# Single-residue changes in a minibinder against a Pedobacter isomerase

The target is an isomerase from Pedobacter.

Target sequence: MKTIEESITQYGHAWNVQGLENIKTALEDCWIQQSTYVDTQNEMVKGIDGLASLINGFHHVAPGHTLRQLSKVDFHHNCGRFKWENIGPNGDKMEGMDYFEYNDDNQITCIVGFFGPFTNL

Starting binder sequence: MKSERSFSNPEFLREYLEELKEVIRSYLEDGEGSPEEILEEIYRDFKEYGDSEGSDPLSVAFNLIPMVEGNPKRQRYLLKYLLKLAEEWLEEN

Predicted structure:
């Protein structure tokens, strides 16, 4: 049975897949029709089609960018968080953090992404 | 009876995308216009006629416009992608 950590790993992999149909296929095991994604720069998208369209659009706008997970997944009570890094073709880096929710089948049902480090007081 | 001016109306969207193709091609092929200004006009049209919560490829691509503000290289990439999506939509509809 897939763990939530494995679902988050597959989710991150989908961001590095090229091609709309390949991205949809990569999301099938970790994302469902009811799932939502939103971040600092993007309006909410729904389902595999919505997220795959966003990922595919990002690859066209910013070719050569990749994403990697920077932290272990921290989770409890059907919600969690992890850190990630976007790496550009010139080696420029931008980090962020995702809040997520998941169901009892360990499918991701919600992601809210935040860009950049926390601002110190 | 008034015609619906909305991207949910296929006849209206078809006419819009045909015009959009020509504007984008004129920029890409002949250097006509500014990619910033072209995208600003497209986004204004999308906010008026489109669905900001749409999850189809075209709506999602329109919603990328704010992300490329001030970046001519990414604006050119987005215009190329919008042209591709417009061509695909028109072929299917």
């Amino acid at each position: 049975m897939k763990t939530i950590e494995e679902s988050i790993t597959q989710y991150g992999h989908a961001w590095n897949v090229q091609g709309l149909e390949n991205i949809k296929t990569a999301l099938e095991d970790c994302w469902i029709q009811q799932s939502t994604y939103v971040d600092t720069q993007n309006e909410m998208v729904k389902g595999i089609d919505g997220l795959a369209s966003l990922i595919n659009g990002f690859h066209h706008v910013a070719p050569g960018h990749t994403l990697r997970q920077l932290s272990k997944v921290d989770f409890h009570h059907n919600c969690g968080r992890f850190k990630w890094e976007n790496i550009g073709p010139n080696g420029d880096k931008m980090e962020g953090m995702d809040y997520f929710e998941y169901n009892d089948d360990n499918q991701i049902t919600c992601i809210v992404g935040f860009f950049g480090p926390f601002t110190n007081l | 009876m008034k015609s619906e001016r909305s991207f949910s109306n296929p006849e209206f969207l078809r006419e819009y995308l045909e015009e959009l193709k020509e504007v984008i091609r004129s920029y890409l092929e002949d250097g006509e216009g500014s990619p910033e200004e072209i995208l600003e006009e497209i986004y204004r049209d999308f906010k008026e006629y489109g669905d900001s919560e749409g999850s189809d490829p075209l709506s999602v691509a329109f919603n990328l416009i704010p992300m490329v503000e001030g970046n001519p290289k990414r604006q050119r990439y987005l215009l190329k992608y919008l042209l591709k999506l417009a061509e695909e939509w028109l072929e299917e509809n």

All structures and effects described here are computed predictions, and none has been measured in an experiment.

## V60A

The first variant places alanine at V60, a helix 3 residue of the binder that rests against target S53 and L54. Relative to the parent, here the starting design, the change is predicted to diminish binding greatly. Alanine still reaches S53 but not L54, and binder N63 and R74 lose touch with target E43 and V61, respectively. A new hydrogen bond from the binder's S55 backbone to target S53 apparently cannot make up for the lost packing.

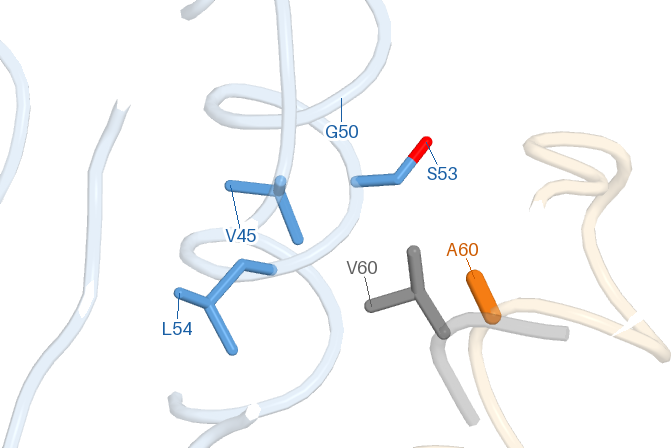
V60A with target V45, G50, S53 and L54, showing the old side chain in gray, the new one in orange and target residues in blue. These views use one predicted model apiece and draw its polar contacts as dashes; the discussion ignores those that don't recur across predictions.

## S55T

Binder S55 lies in a loop and hydrogen-bonds to the backbone of target K46. With threonine in its place, predicted binding is sharply diminished. T55 makes no lasting contact with the target, and binder V60 and N63 lose their packing, although F62 and R74 gain contacts. Threonine keeps a hydroxyl, so its extra methyl group may prevent the geometry that the hydrogen bond requires.

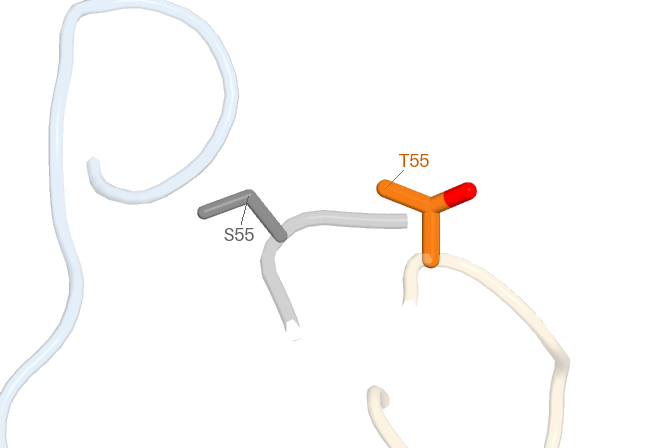
S55T, with the parent overlaid on the variant's pose and no target residue near enough to draw.

## S55K

Lysine next replaces the same serine, the hydrogen-bond partner of target K46. The change is predicted to diminish binding severely. K55 finds no stable partner, and binder V60 and N63 again come away from the target, while binder M67 picks up target L54. A long, charged side chain is probably a poor substitute for a short hydroxyl held close to the target backbone.

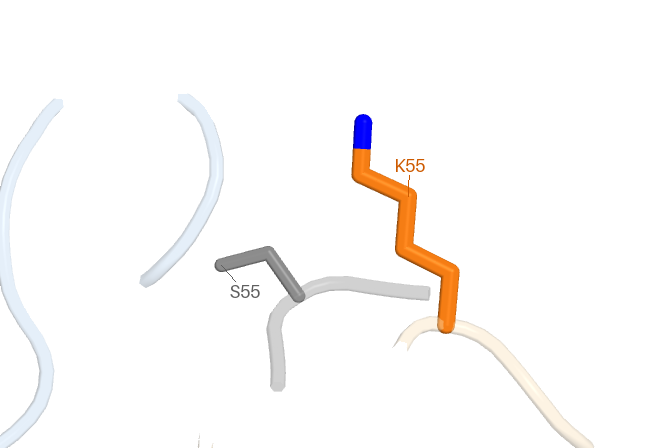
S55K, with the parent superimposed on the new pose and no target residue within drawing range.

## Y81T

In binder helix 4, Y81 hydrogen-bonds to target N56 and lies against G57 and H60. Substituting threonine is expected to diminish binding greatly. The variant has no reliably predicted placement on the target, so its contacts cannot be assigned. Threonine is likely too short to reach N56 or to cover the surface that G57, lacking a side chain, leaves open.

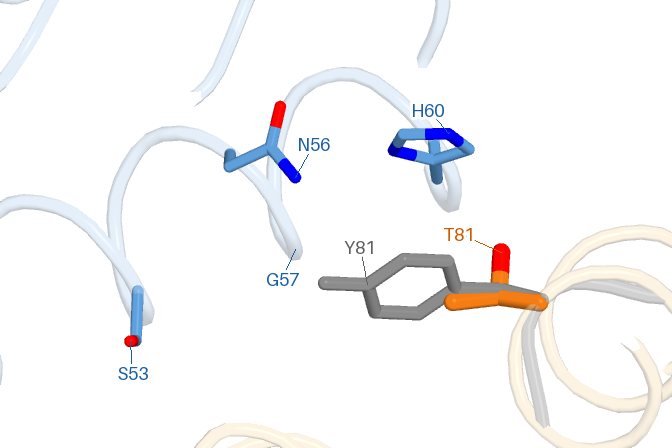
Y81T, with the variant overlaid on the parent's pose beside target S53, N56, G57 and H60.

## L64V

This variant shortens L64, which extends from binder helix 3 onto target G57, to valine. Modelled binding is strongly diminished, and the binder's position becomes uncertain. Packing against a glycine may require the reach of leucine, and the β-branched valine is also less suited to a helix.

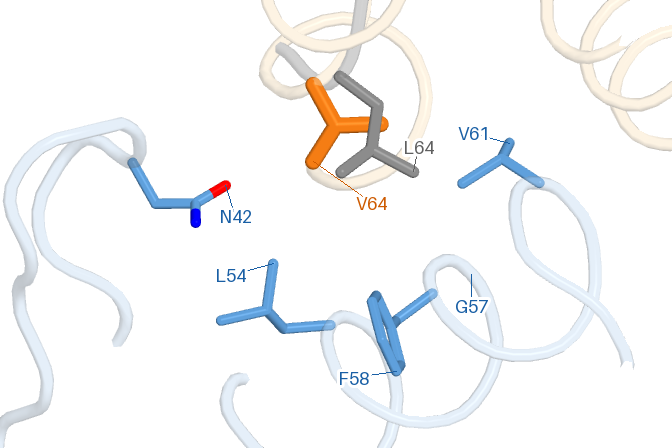
L64V with target N42, L54, G57, F58 and V61.

## L78V

L78, in binder helix 4, makes a nonpolar contact with target V61. Valine at this position is predicted to diminish binding by a wide margin. It still touches V61, which gains a contact with binder L64 and loses its contact with binder Y77. The fit around V61 may be poorer, but these small rearrangements do not explain the size of the effect.

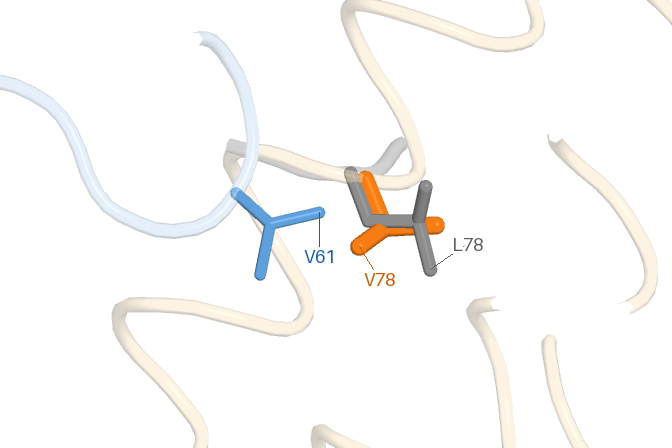
L78V beside target V61.

## Y77W

Binder Y77, also in helix 4, lies against target V61 and P63. Enlarging it to tryptophan diminishes predicted binding. W77 only grazes target H60, V61 and P63, which suggests that the larger ring cannot settle against the end of this target helix.

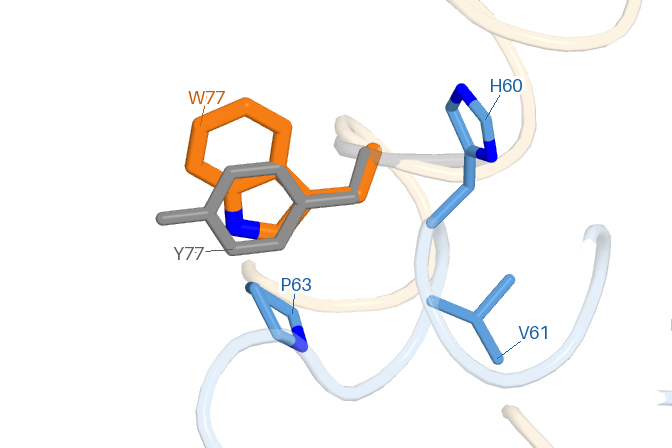
Y77W with target H60, V61 and P63.

## M67Y

Tyrosine replaces M67, a binder helix 3 residue in contact with target Q41 and V61. The change is predicted to diminish binding. Y67 hydrogen-bonds to target D39 and meets Q41, L54, F58 and F115, but the binder shifts on the target. Binder F62, P66 and R74 gain contacts, whereas V60 and N63 lose theirs. Accommodating the rigid ring in place of a flexible methionine seems to cost more elsewhere than it gains locally.

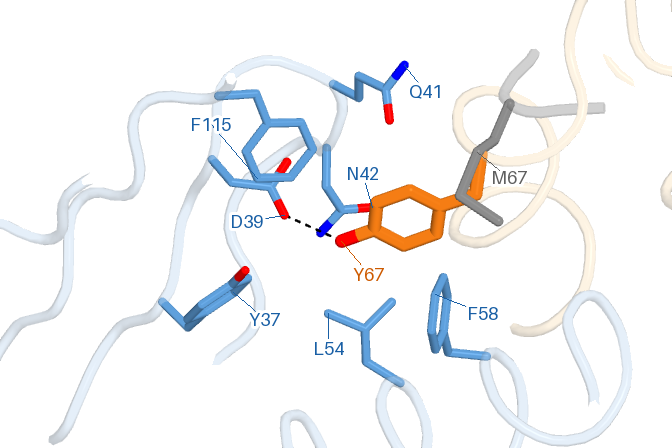
M67Y among target Y37, D39, Q41, N42, L54, F58 and F115.

## L78F

Binder L78, which touches target V61, now becomes phenylalanine. Computed binding is diminished relative to the parent. F78 reaches target H60 as well as V61, but binder R74 and Y77 give up V61 and pick up target A62 and H60, respectively. Binder L64 also gains target L54. Both valine and phenylalanine at position 78 separate Y77 from V61, so leucine may be the shape that best lets its neighbors share this patch.

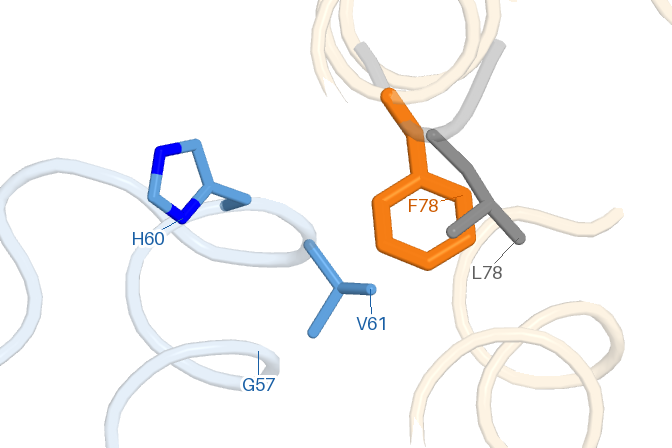
L78F with target G57, H60 and V61.

## P57M

P57, in binder helix 3, makes only glancing contact with target S53. A methionine here is predicted to diminish binding substantially. M57 extends to target L20, so the contacts alone do not account for the result. Proline may instead help to shape the backbone between binder S55 and V60.

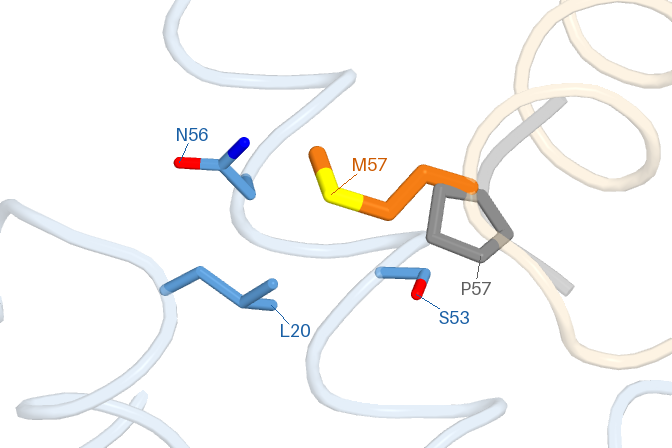
P57M near target L20, S53 and N56.

## R74F

Phenylalanine takes the place of R74, a binder helix 4 residue that leans on target V61. Binding is expected to be greatly diminished. F74 keeps V61 and adds target A62, so lost packing is not the evident cause. The position may need arginine's flexibility or its charged, hydrogen-bonding tip.

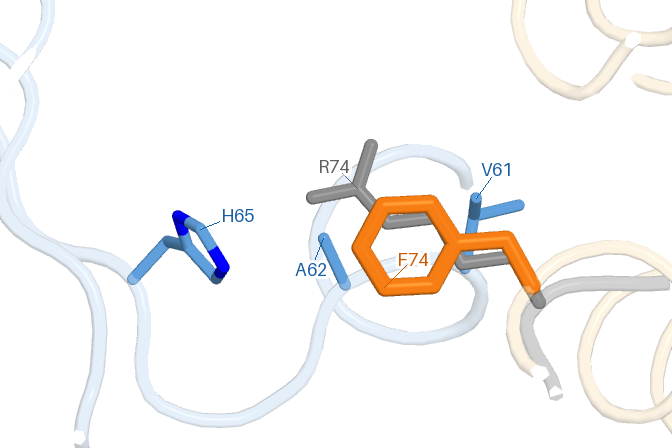
R74F with target V61, A62 and H65.

## S55L

This variant exchanges binder S55, with its hydrogen bond to the target K46 backbone, for leucine. The change is predicted to diminish binding sharply. L55 lies against target V45, K46 and G50, but its side chain cannot form a hydrogen bond. Threonine, lysine and leucine all lose this bond, suggesting that it matters more than added nonpolar contact.

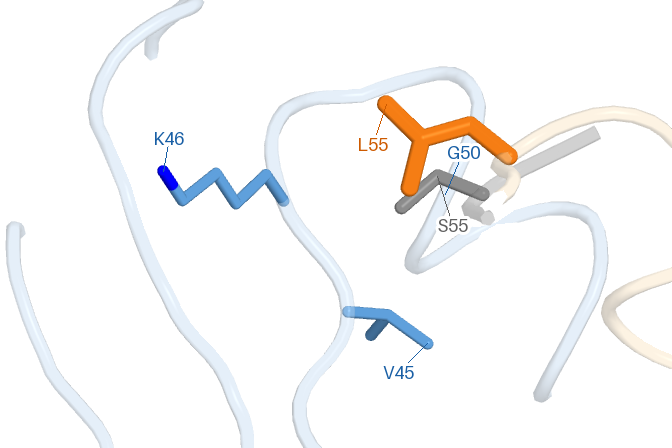
S55L with target V45, K46 and G50.

## V60P

Proline replaces binder V60, the helix 3 residue that sits against target S53 and L54. Predicted binding is heavily diminished, and the variant cannot be placed on the target with any certainty. Proline lacks a backbone amide hydrogen and may distort the helix; like alanine, it may also fail to reproduce valine's contact with L54.

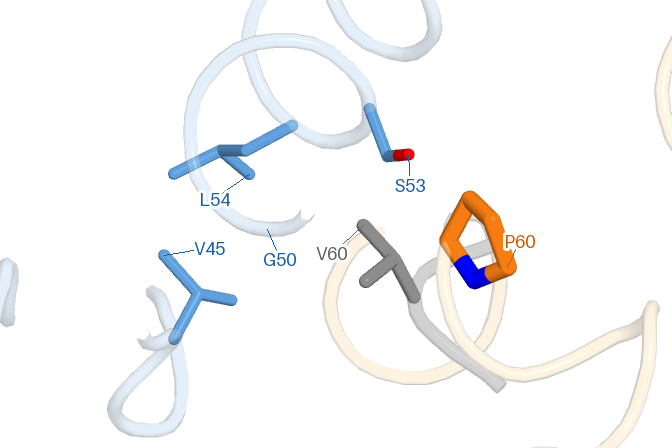
V60P, with the variant superimposed on the parent's pose beside target V45, G50, S53 and L54.

## E53V

Binder E53 sits in the same loop as S55 and has no persistent contact with the target. Changing it to valine is predicted to boost binding, and this variant becomes the parent. V53 has no persistent contact either, so the interface offers no direct explanation. Valine may restrict the loop's motion, or the removal of a negative charge may suit a target with acidic residues such as E43 and D49 at the site.

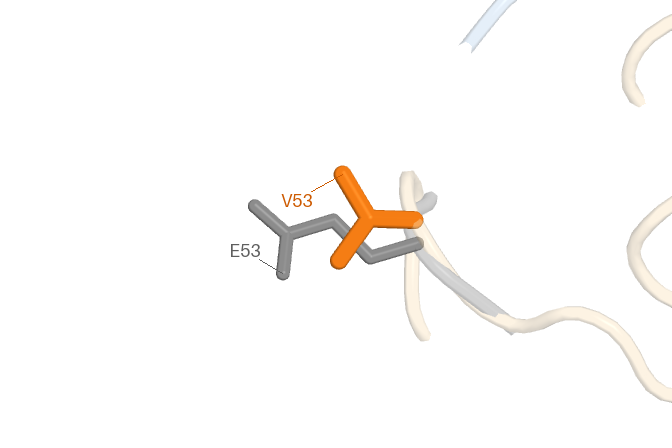
E53V, with no target residue close enough to appear.

## G54I

In the parent carrying E53V, isoleucine replaces G54, a loop residue with no stable target contact. The change is expected to diminish binding, so glycine is retained. I54 touches target V45 and forms a backbone-to-backbone hydrogen bond with target K46. Target E43 gains a salt bridge with binder K47 and a hydrogen bond from binder N63 to its backbone, while binder L64 reaches target L54. However, binder S55 loses its bond to K46, and binder M67 leaves target V61. These losses may outweigh the gains, and the loop may also depend on backbone angles that favor glycine.

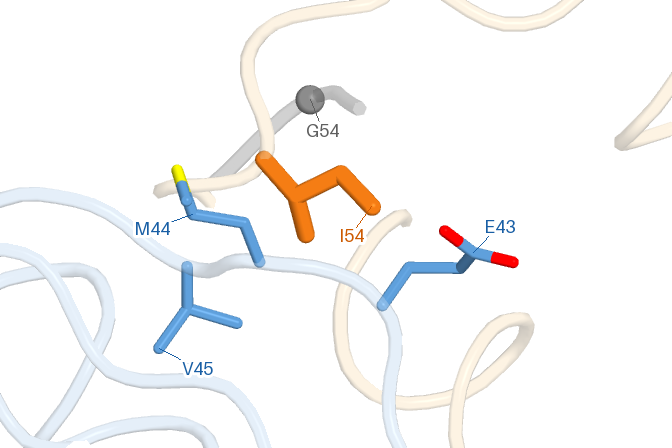
G54I with target E43, M44 and V45.

## Y77N

Again starting from the E53V parent, this variant puts asparagine at binder Y77, whose ring rests on target V61 and P63. The change is predicted to boost binding and is carried forward. N77 gives up P63 but stays against V61 and hydrogen-bonds to its backbone. Backbone carbonyls at the end of a helix often lack partners within it, so a compact amide probably suits this spot better than tyrosine or the still larger tryptophan.

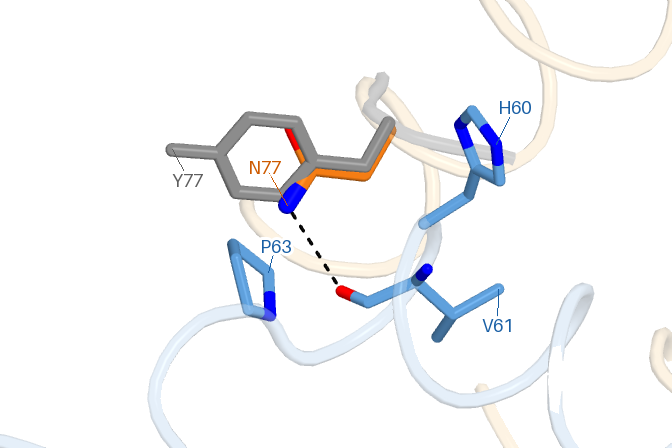
Y77N with target H60, V61 and P63.

## E53V/Y77N

The best design overall is E53V/Y77N, whose two changes together are predicted to boost binding greatly over the starting design.

Final binder sequence: MKSERSFSNPEFLREYLEELKEVIRSYLEDGEGSPEEILEEIYRDFKEYGDSVGSDPLSVAFNLIPMVEGNPKRQRNLLKYLLKLAEEWLEEN

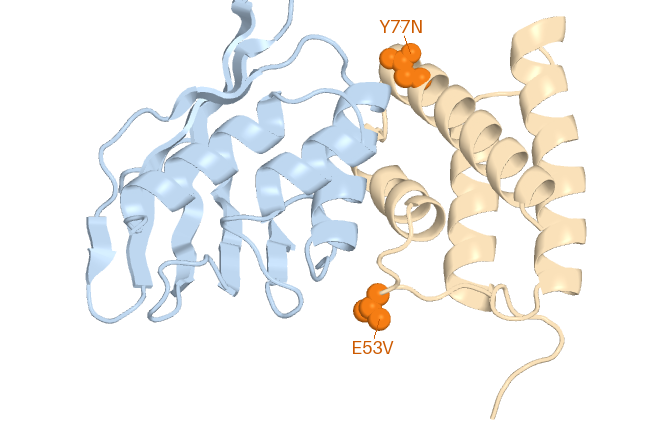
The whole final complex, with the target in pale blue, the binder in pale orange and the E53V/Y77N side chains as orange spheres.

The final interface is confidently predicted and centers on the target helix bearing S53, L54, N56, G57, H60 and V61. Against this helix, the predictions favor closely fitted, nonaromatic hydrophobic side chains: binder V60 on target S53 and L54, binder L64 on G57, binder L78 on V61, and binder M67 on F58, V61 and the nearby loop residue Q41. Binder Y81 supplies a ring over target G57 and H60 and a hydrogen bond to N56.

At the edges, the predictions favor polar side chains. Binder S55 and N77 are small and bond to the target backbone at K46 and V61, respectively. Binder R74 lies along target V61 and A62 and hydrogen-bonds to H65, while binder N63 rests on target E43. Outside the steady contacts, the preferred binder residues among those tried are V53, G54 and P57.

The predictions disfavor shortening binder V60, L64, L78 or Y81, putting proline at position 60, introducing bulkier aromatic side chains at 67, 77 or 78, replacing R74 with phenylalanine, and breaking the S55 hydrogen bond. Added contacts do not by themselves boost modelled binding, particularly when they displace existing ones.